Side-chain swaps in a nanobody against a Domibacillus DUF2922 protein

The target was a DUF2922 domain-containing protein from Domibacillus, or possibly one domain of it. Its modelled binding site combined an exposed strand, a helix face and neighboring loops.

Target sequence: MAKTLQLQFNTSEGGSASVTIDAPLEPVNAVTVQQAMDAIIASGVFISTTGSFISANKASLIDREVTEIL

Starting nanobody sequence: QVQLQQSGGGLVQAGGSLRLSCAASGRISSNAIDGWFRQAPGKEREFVGGIGRIRGTATYADSVRGRFTISRDDAKATVYLQMNSLKPEDTAVYYCATFEFDRSGDSFTLKPIWGQGTQVTVSS

All structures, and all verdicts on whether a swap helped, hurt or left binding alone, came from computation rather than measurement. Residues are numbered sequentially along each chain, without an antibody numbering scheme.

In the starting model, the binder's CDR3 loop lay along the target strand, forming backbone hydrogen bonds with its Ser18 and Thr20. Binder residues Ile33, Phe101, Phe108 and Leu110 gathered around target Phe46. Each variant was built from and compared with the current lead, the best design so far, which at first was the starting nanobody.

1. Change: Ile33Ala/Leu110Phe. Predicted effect on the binder's hold on the target: much looser. Binder Ile33, in CDR1, had rested against target Ile40, Ser43, Val45 and Phe46, while Leu110 in CDR3 met target Val19, Ile21 and Phe46. The variant could not be placed reliably on the target. Alanine may have left a hydrophobic gap, or the rigid phenylalanine ring may have crowded the space leucine had filled.

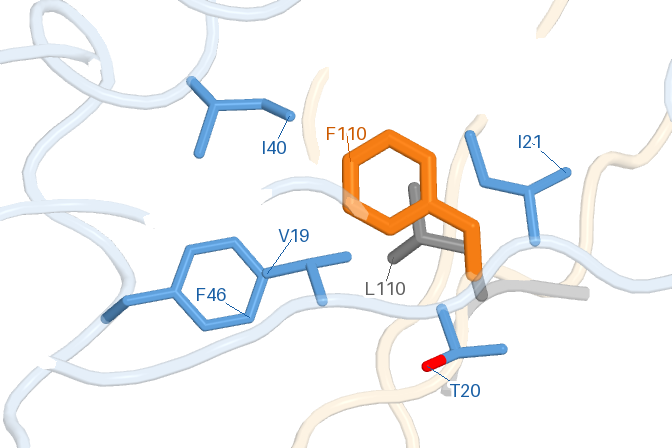
Leu110Phe is shown with the old side chain in gray, the new one in orange, and target Val19, Thr20, Ile21, Ile40 and Phe46 in blue. These views use one predicted model apiece and draw its polar contacts as dashes; the description keeps to bonds found in a majority of the models.

2. The Phe108Leu/Leu110Gln variant was assessed next, and its predicted binding was much weaker than that of the current lead. Both CDR3 residues had bonded to the target strand through their backbones, with the Phe108 ring nestled against target Val19, Phe46 and Phe53. No dependable complex emerged. Shrinking one hydrophobic side chain and making the other polar probably left this nonpolar patch poorly covered.

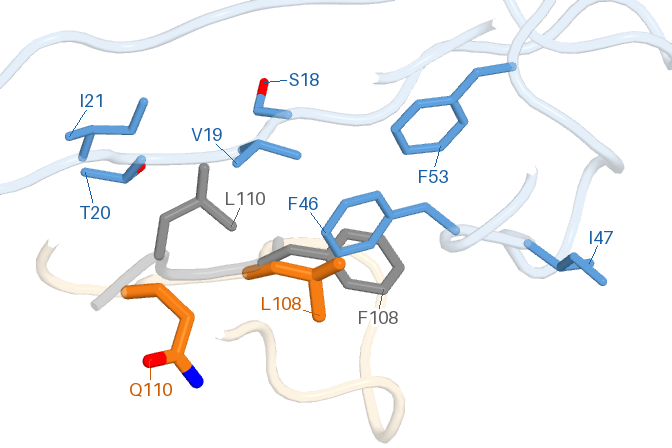
Phe108Leu/Leu110Gln is shown with target Val19, Ile21, Phe46 and Phe53.

3. In the Arg103Tyr/Ser107Asp variant, the modelled bond with the target was weaker than in the current lead. In CDR3, Arg103 had hydrogen-bonded to the backbone of target Ile47, and Ser107 to target Ser18. The new contacts were uncertain, but tyrosine lacks arginine's flexible reach and aspartate normally cannot donate a hydrogen bond, so either link could have suffered.

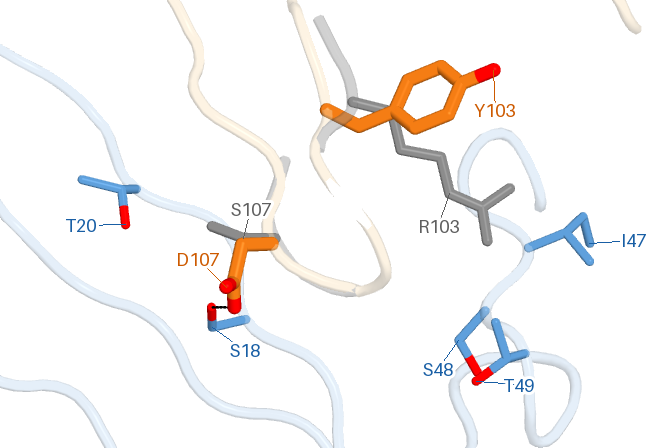
Arg103Tyr/Ser107Asp appears beside target Ser18, Thr20, Ile47, Ser48 and Thr49.

4. Computed for Ile33Gly/Phe101Lys: weaker binding to the target. Binder Ile33 in CDR1 and Phe101 in CDR3 had both covered target Val45 and Phe46. Glycine removed one side chain altogether, and lysine brought a charge to a position facing nonpolar groups. Lost hydrophobic contact was a plausible cause, although the variant gave no trustworthy arrangement to inspect.

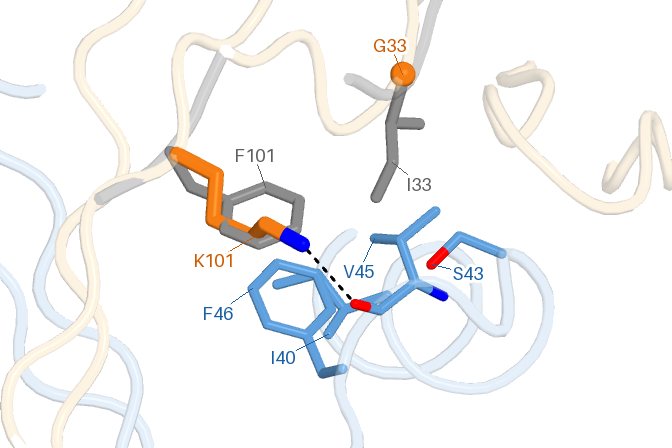
Ile33Gly/Phe101Lys is drawn with target Ile40, Ser43, Val45 and Phe46.

5. The Thr57Leu/Phe101Asn form of the binder was predicted to grip the target less tightly. Thr57, in CDR2, had only grazed target Ala42, whereas binder Phe101 had leaned on target Val45 and Phe46. Suspicion therefore fell on the small, polar asparagine, a poor substitute for a ring. The swaps were not separated, however, and the variant's placement was unresolved.

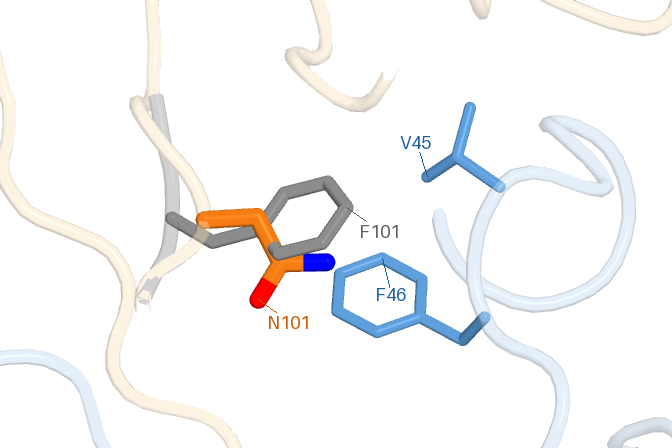
Phe101Asn is shown next to target Val45 and Phe46.

6. Predicted affinity for the Asp106Tyr/Phe108Met variant went down sharply. Asp106 in CDR3 had fitted against target Ala17, Ser48 and Thr49, hydrogen-bonding to both the backbone and side chain of Thr49. Tyrosine may have been too bulky for that polar niche, and flexible methionine may have matched target Phe46 and Phe53 less well than a flat ring. No reliable structure was available to check either idea.

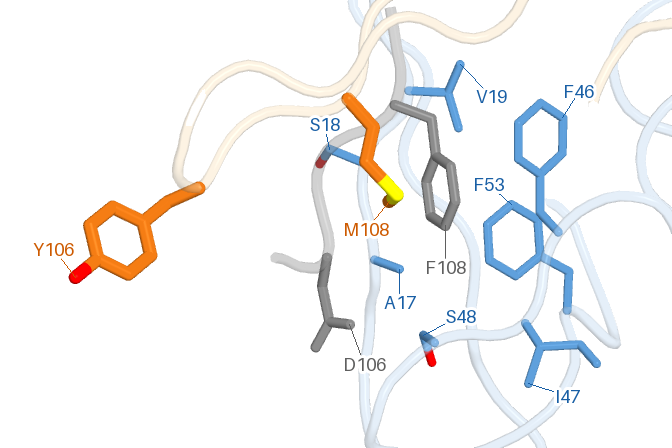
Asp106Tyr/Phe108Met appears with target Ala17, Val19, Phe46, Ser48 and Phe53.

7. Change: Arg103Glu/Phe108Tyr. Expected effect on the binder's hold: looser. The binding geometry was uncertain, leaving only chemical inference. Glutamate could not replace binder Arg103 as a hydrogen-bond donor to the backbone of target Ile47. Tyrosine kept the ring at binder position 108 but added a hydroxyl, which might be costly to bury among target Val19, Phe46 and Phe53.

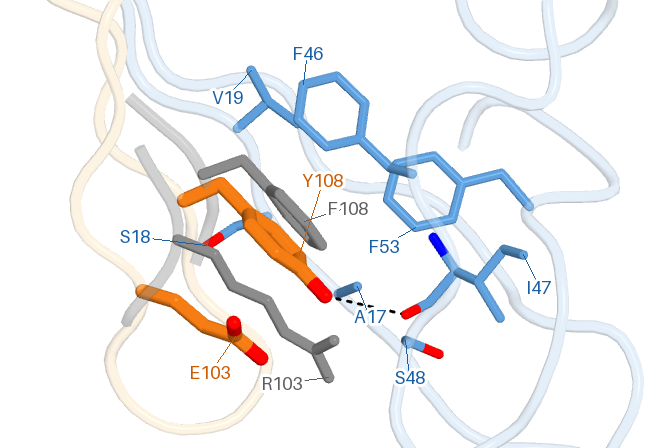
Arg103Glu/Phe108Tyr is drawn with target Val19, Phe46, Ile47 and Phe53.

8. When the Arg103Tyr/Phe108Gln variant was assessed, its computed binding was weaker than that of the current lead. It could not be positioned with confidence. The swaps removed the arginine that had reached target Ile47 and put a polar amide where a ring had met target Val19, Phe46 and Phe53. Either could explain the decline, and Arg103Tyr had also accompanied a loss in variant 3.

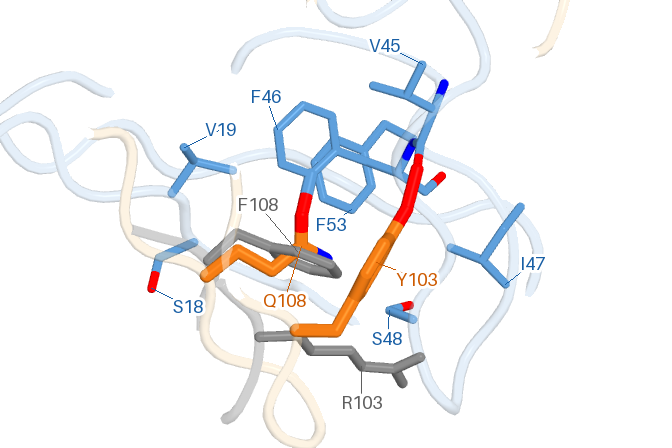
Arg103Tyr/Phe108Gln is shown near target Val19, Phe46, Ile47 and Phe53.

9. In the Phe101Trp/Lys111Tyr variant, the predicted bond with the target was stronger than in the current lead. In CDR3, Trp101 kept contact with target Phe46 but gave up Val45, and Tyr111 lay against target Asp22, where lysine had found no lasting partner. Binder Pro112 also gained contact with target Ile21, while binder Ile33 lost target Ile40 and Ser43. The aromatic pair may have extended CDR3's fit along the strand while keeping target Phe46 covered. Both swaps were carried forward.

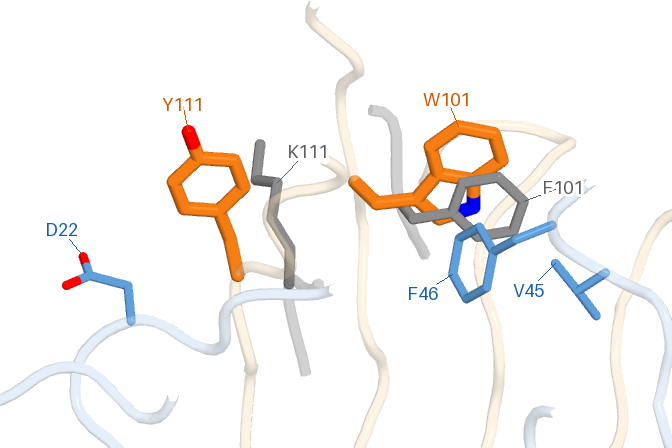
Phe101Trp/Lys111Tyr appears with target Asp22, Val45 and Phe46.

10. Computed for Gly52Glu/Pro112Phe: much weaker binding to the target. Gly52 in CDR2 had lightly brushed target Val45, and Pro112 in CDR3 had sat against target Ile21. No credible complex was obtained. Glutamate may have forced bulk and charge into a tight nonpolar spot, while replacing proline may have disturbed the shape of CDR3.

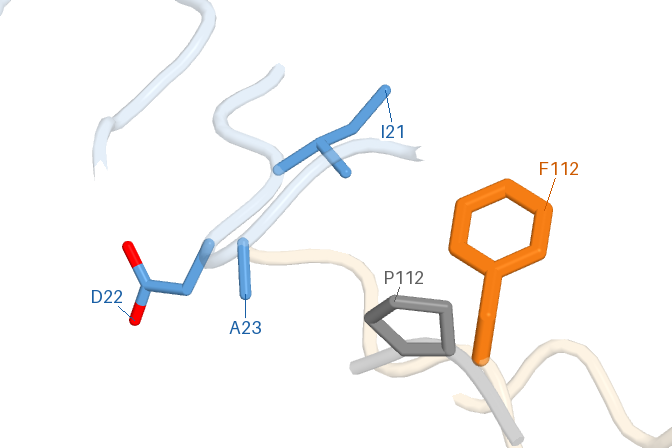
Pro112Phe is shown beside target Ile21, Asp22 and Ala23.

11. The Thr59Asp/Asp106Asn form was modelled as gripping the target less tightly. Thr59 in CDR2 had rested on target helix residues Ala39 and Ala42, whereas aspartate only skimmed Ala42. Binder Asn106 kept the hydrogen bonds to target Ser18 and Thr49 and added others to Ser16 and Thr50, but framework Arg45 lost a backbone hydrogen bond to target Thr32. The new bonds did not secure a net gain, perhaps because a carboxylate suited the helix's alanine face poorly.

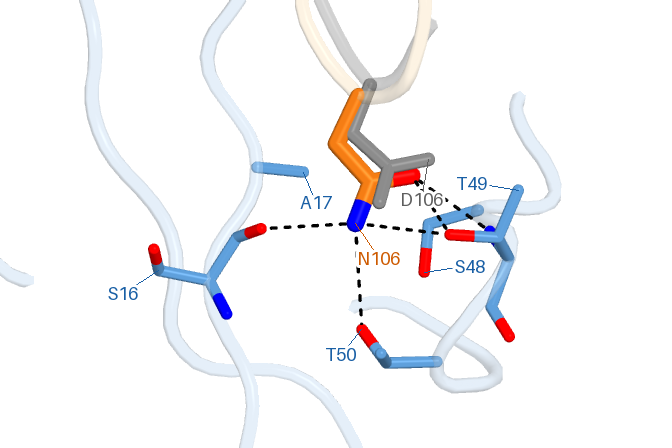
Asp106Asn is drawn with target Ser16, Ala17, Ser48, Thr49 and Thr50.

12. Predicted affinity for the Thr57Ile/Ser104Asp variant stayed about the same. Neither binder residue had a consistent target contact in the current lead. Afterward, Ile57 in CDR2 just reached target Ser43, and Asp104 in CDR3 remained unengaged. So small a change at the interface fitted the neutral result, and neither swap was kept.

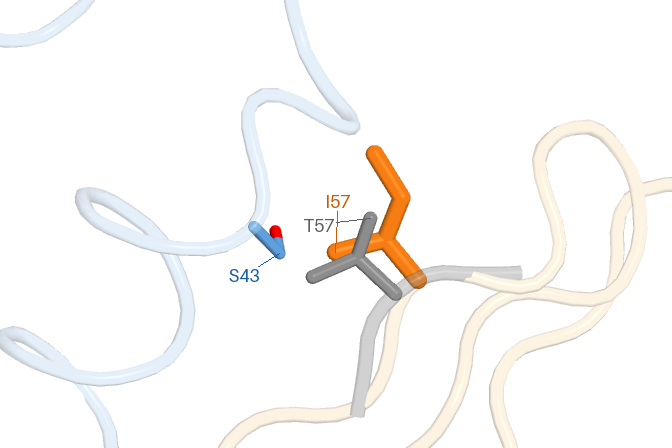
Thr57Ile appears next to target Ser43.

13. Change: Trp101Tyr/Tyr111Lys. Predicted effect on the binder's hold: looser. Binder Tyr101 contacted target Val45 and Phe46, as the original phenylalanine had, while the restored Lys111 lost the contact with target Asp22. This nearly reversed variant 9 and suggested that Tyr111 was useful, although the smaller ring at position 101 could also have been responsible.

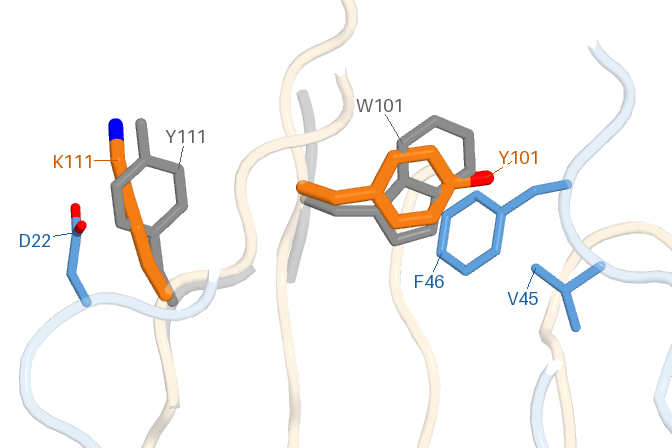
Trp101Tyr/Tyr111Lys is shown with target Asp22, Val45 and Phe46.

14. The Leu110Val/Tyr111Asn variant was assessed, and its modelled binding was weaker than that of the current lead. Binder Val110 still met target Ile21 and bonded to Thr20, but lost Val19, Phe46 and a backbone hydrogen bond with Asp22. Binder Asn111 hardly reached that aspartate. Elsewhere, binder Ile33, Glu44 and Arg45 lost contacts with target Phe46, Asn29 and Thr32, respectively. Valine seemed too short to span the hydrophobic patch, though both swaps reduced contact.

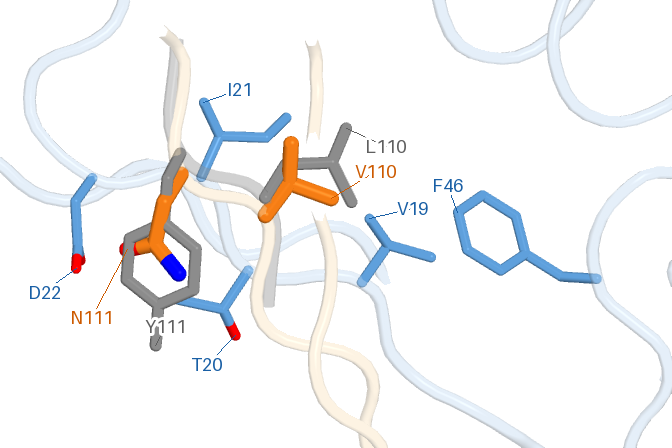
Leu110Val/Tyr111Asn is drawn with target Val19, Thr20, Ile21, Asp22 and Phe46.

15. In the Ser30Asp/Thr109Phe variant, the computed bond with the target was stronger than in the current lead. Thr109 in CDR3 had made only glancing contact with target Thr20, whereas phenylalanine settled against it. Position 30 in CDR1 had no persistent contact before or after, and binder Arg45 lost its backbone hydrogen bond to target Thr32. Covering the nonpolar part of target Thr20 with a broad ring was a plausible benefit, though Asp30 may also have contributed. This variant became the current lead.

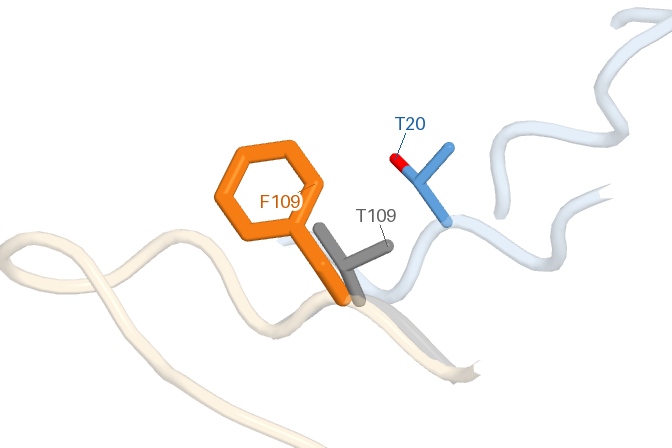
Thr109Phe appears beside target Thr20.

16. Computed for Ile54Lys/Thr57Ile: tighter binding to the target. In the current lead, Thr57 in CDR2 now shared a backbone hydrogen bond with target Ser43. Isoleucine preserved that bond and added close packing against the same residue, while binder position 54 had no regular contact in either form. Thr57Ile had been part of neutral variant 12, so the gain may have depended on a differently seated CDR2, or on an effect of Lys54 that the contacts did not explain. Both swaps joined the current lead.

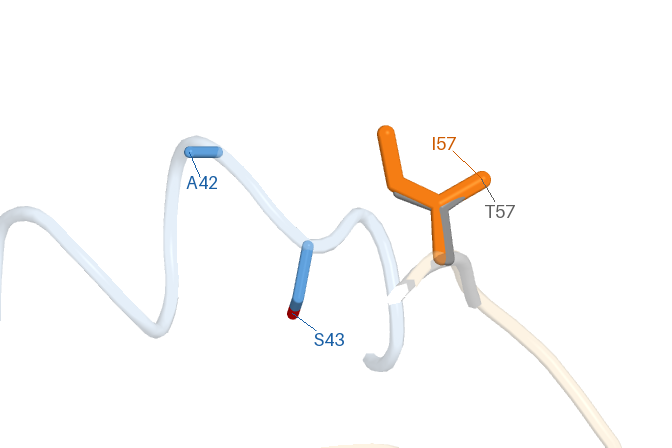
Thr57Ile is shown with target Ala42 and Ser43.

17. The Gly56Asn/Phe108Val form was predicted to grip the target far less tightly. Binder Val108 kept the strand hydrogen bonds and contact with target Val19 and Phe46, but fell short of Phe53. Gly56 in CDR2 had skirted target Ser43, Gly44 and Val45, whereas asparagine held no stable contact. Binder Arg55 also lost target Ile47, and binder Ile57 lost its hold on target Ser43. New contacts from binder Phe47, Thr59 and Trp101 to target Gln35, Ala39 and Val45, respectively, did not compensate. An underfilled hydrophobic patch and a displaced CDR2 were both likely contributors.

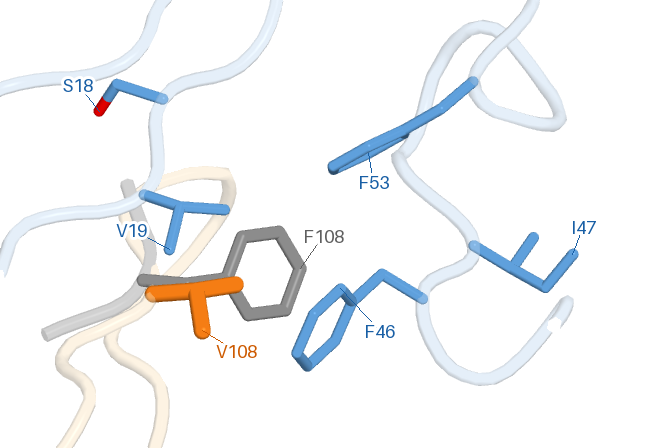
Phe108Val is drawn with target Ser18, Val19, Phe46, Ile47 and Phe53.

18. Predicted affinity for the Gly56Asp/Phe109Thr variant went down. The restored binder Thr109 made only faint contact with target Thr20, and binder Asp56 found no steady partner. Binder Arg55 and Ile57 again let go of target Ile47 and Ser43, while binder Thr59 and Trp101 gained target Ala39 and Val45. The same CDR2 losses after both replacements of Gly56 suggested that glycine's small size or backbone freedom helped seat the loop. The current lead was retained.

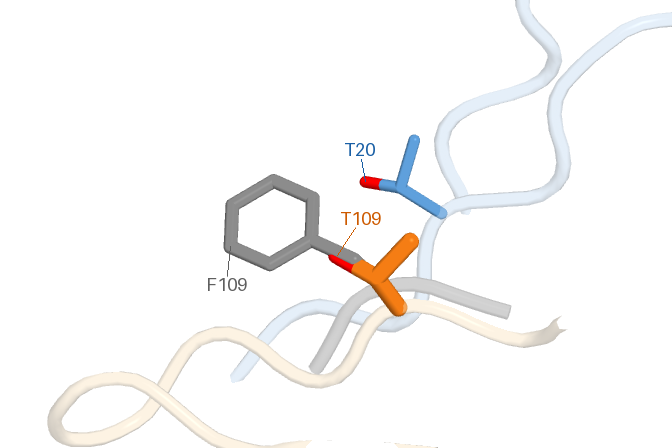
Phe109Thr appears next to target Thr20.

The best design overall was variant 16, carrying Ser30Asp/Ile54Lys/Thr57Ile/Phe101Trp/Thr109Phe/Lys111Tyr. Its predicted binding was far better than that of the starting nanobody, and its interface was modelled with moderate confidence.

Final nanobody sequence: QVQLQQSGGGLVQAGGSLRLSCAASGRISDNAIDGWFRQAPGKEREFVGGIGRKRGIATYADSVRGRFTISRDDAKATVYLQMNSLKPEDTAVYYCATFEWDRSGDSFFLYPIWGQGTQVTVSS

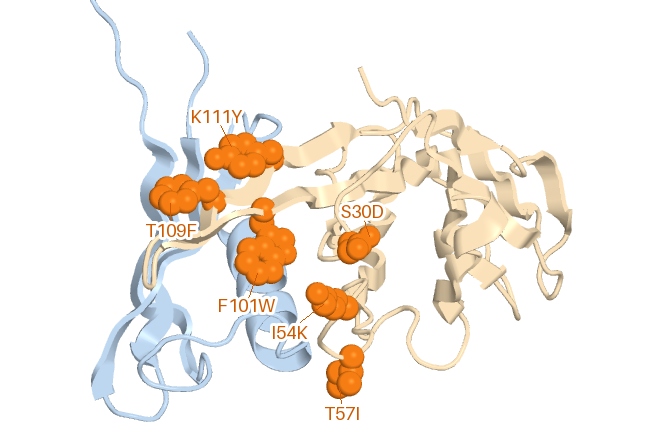
The whole final complex is shown with the target in pale blue, the binder in pale orange, and side chains that differ from the start as orange spheres.

The predictions favored a binder whose CDR3 paired with the target strand from Ser18 to Asp22 and covered the hydrophobic patch of target Val19, Ile21, Val45, Phe46 and Phe53. Because swaps came in pairs, preferences at single positions remained inferences. At the center, the favored binder residues were phenylalanine at 108, leucine at 110, isoleucine at 33 and a large aromatic such as tryptophan at 101. Around them, binder Arg103, Asp106 and Ser107 supplied hydrogen bonds, while framework Glu44, Arg45, Phe47 and Trp114 broadened the interface.

Predicted gains accompanied aromatic rings at binder positions 109 and 111, although the Tyr111 contact did not persist in the final model. In CDR2, the models favored glycine at 56, isoleucine at 57 together with lysine at 54, and an uncharged threonine at 59. They disfavored variants that shrank the central hydrophobic residues or made them polar, enlarged binder positions 106, 108, 110 or 112, or put side chains on the CDR2 glycines at 52 and 56.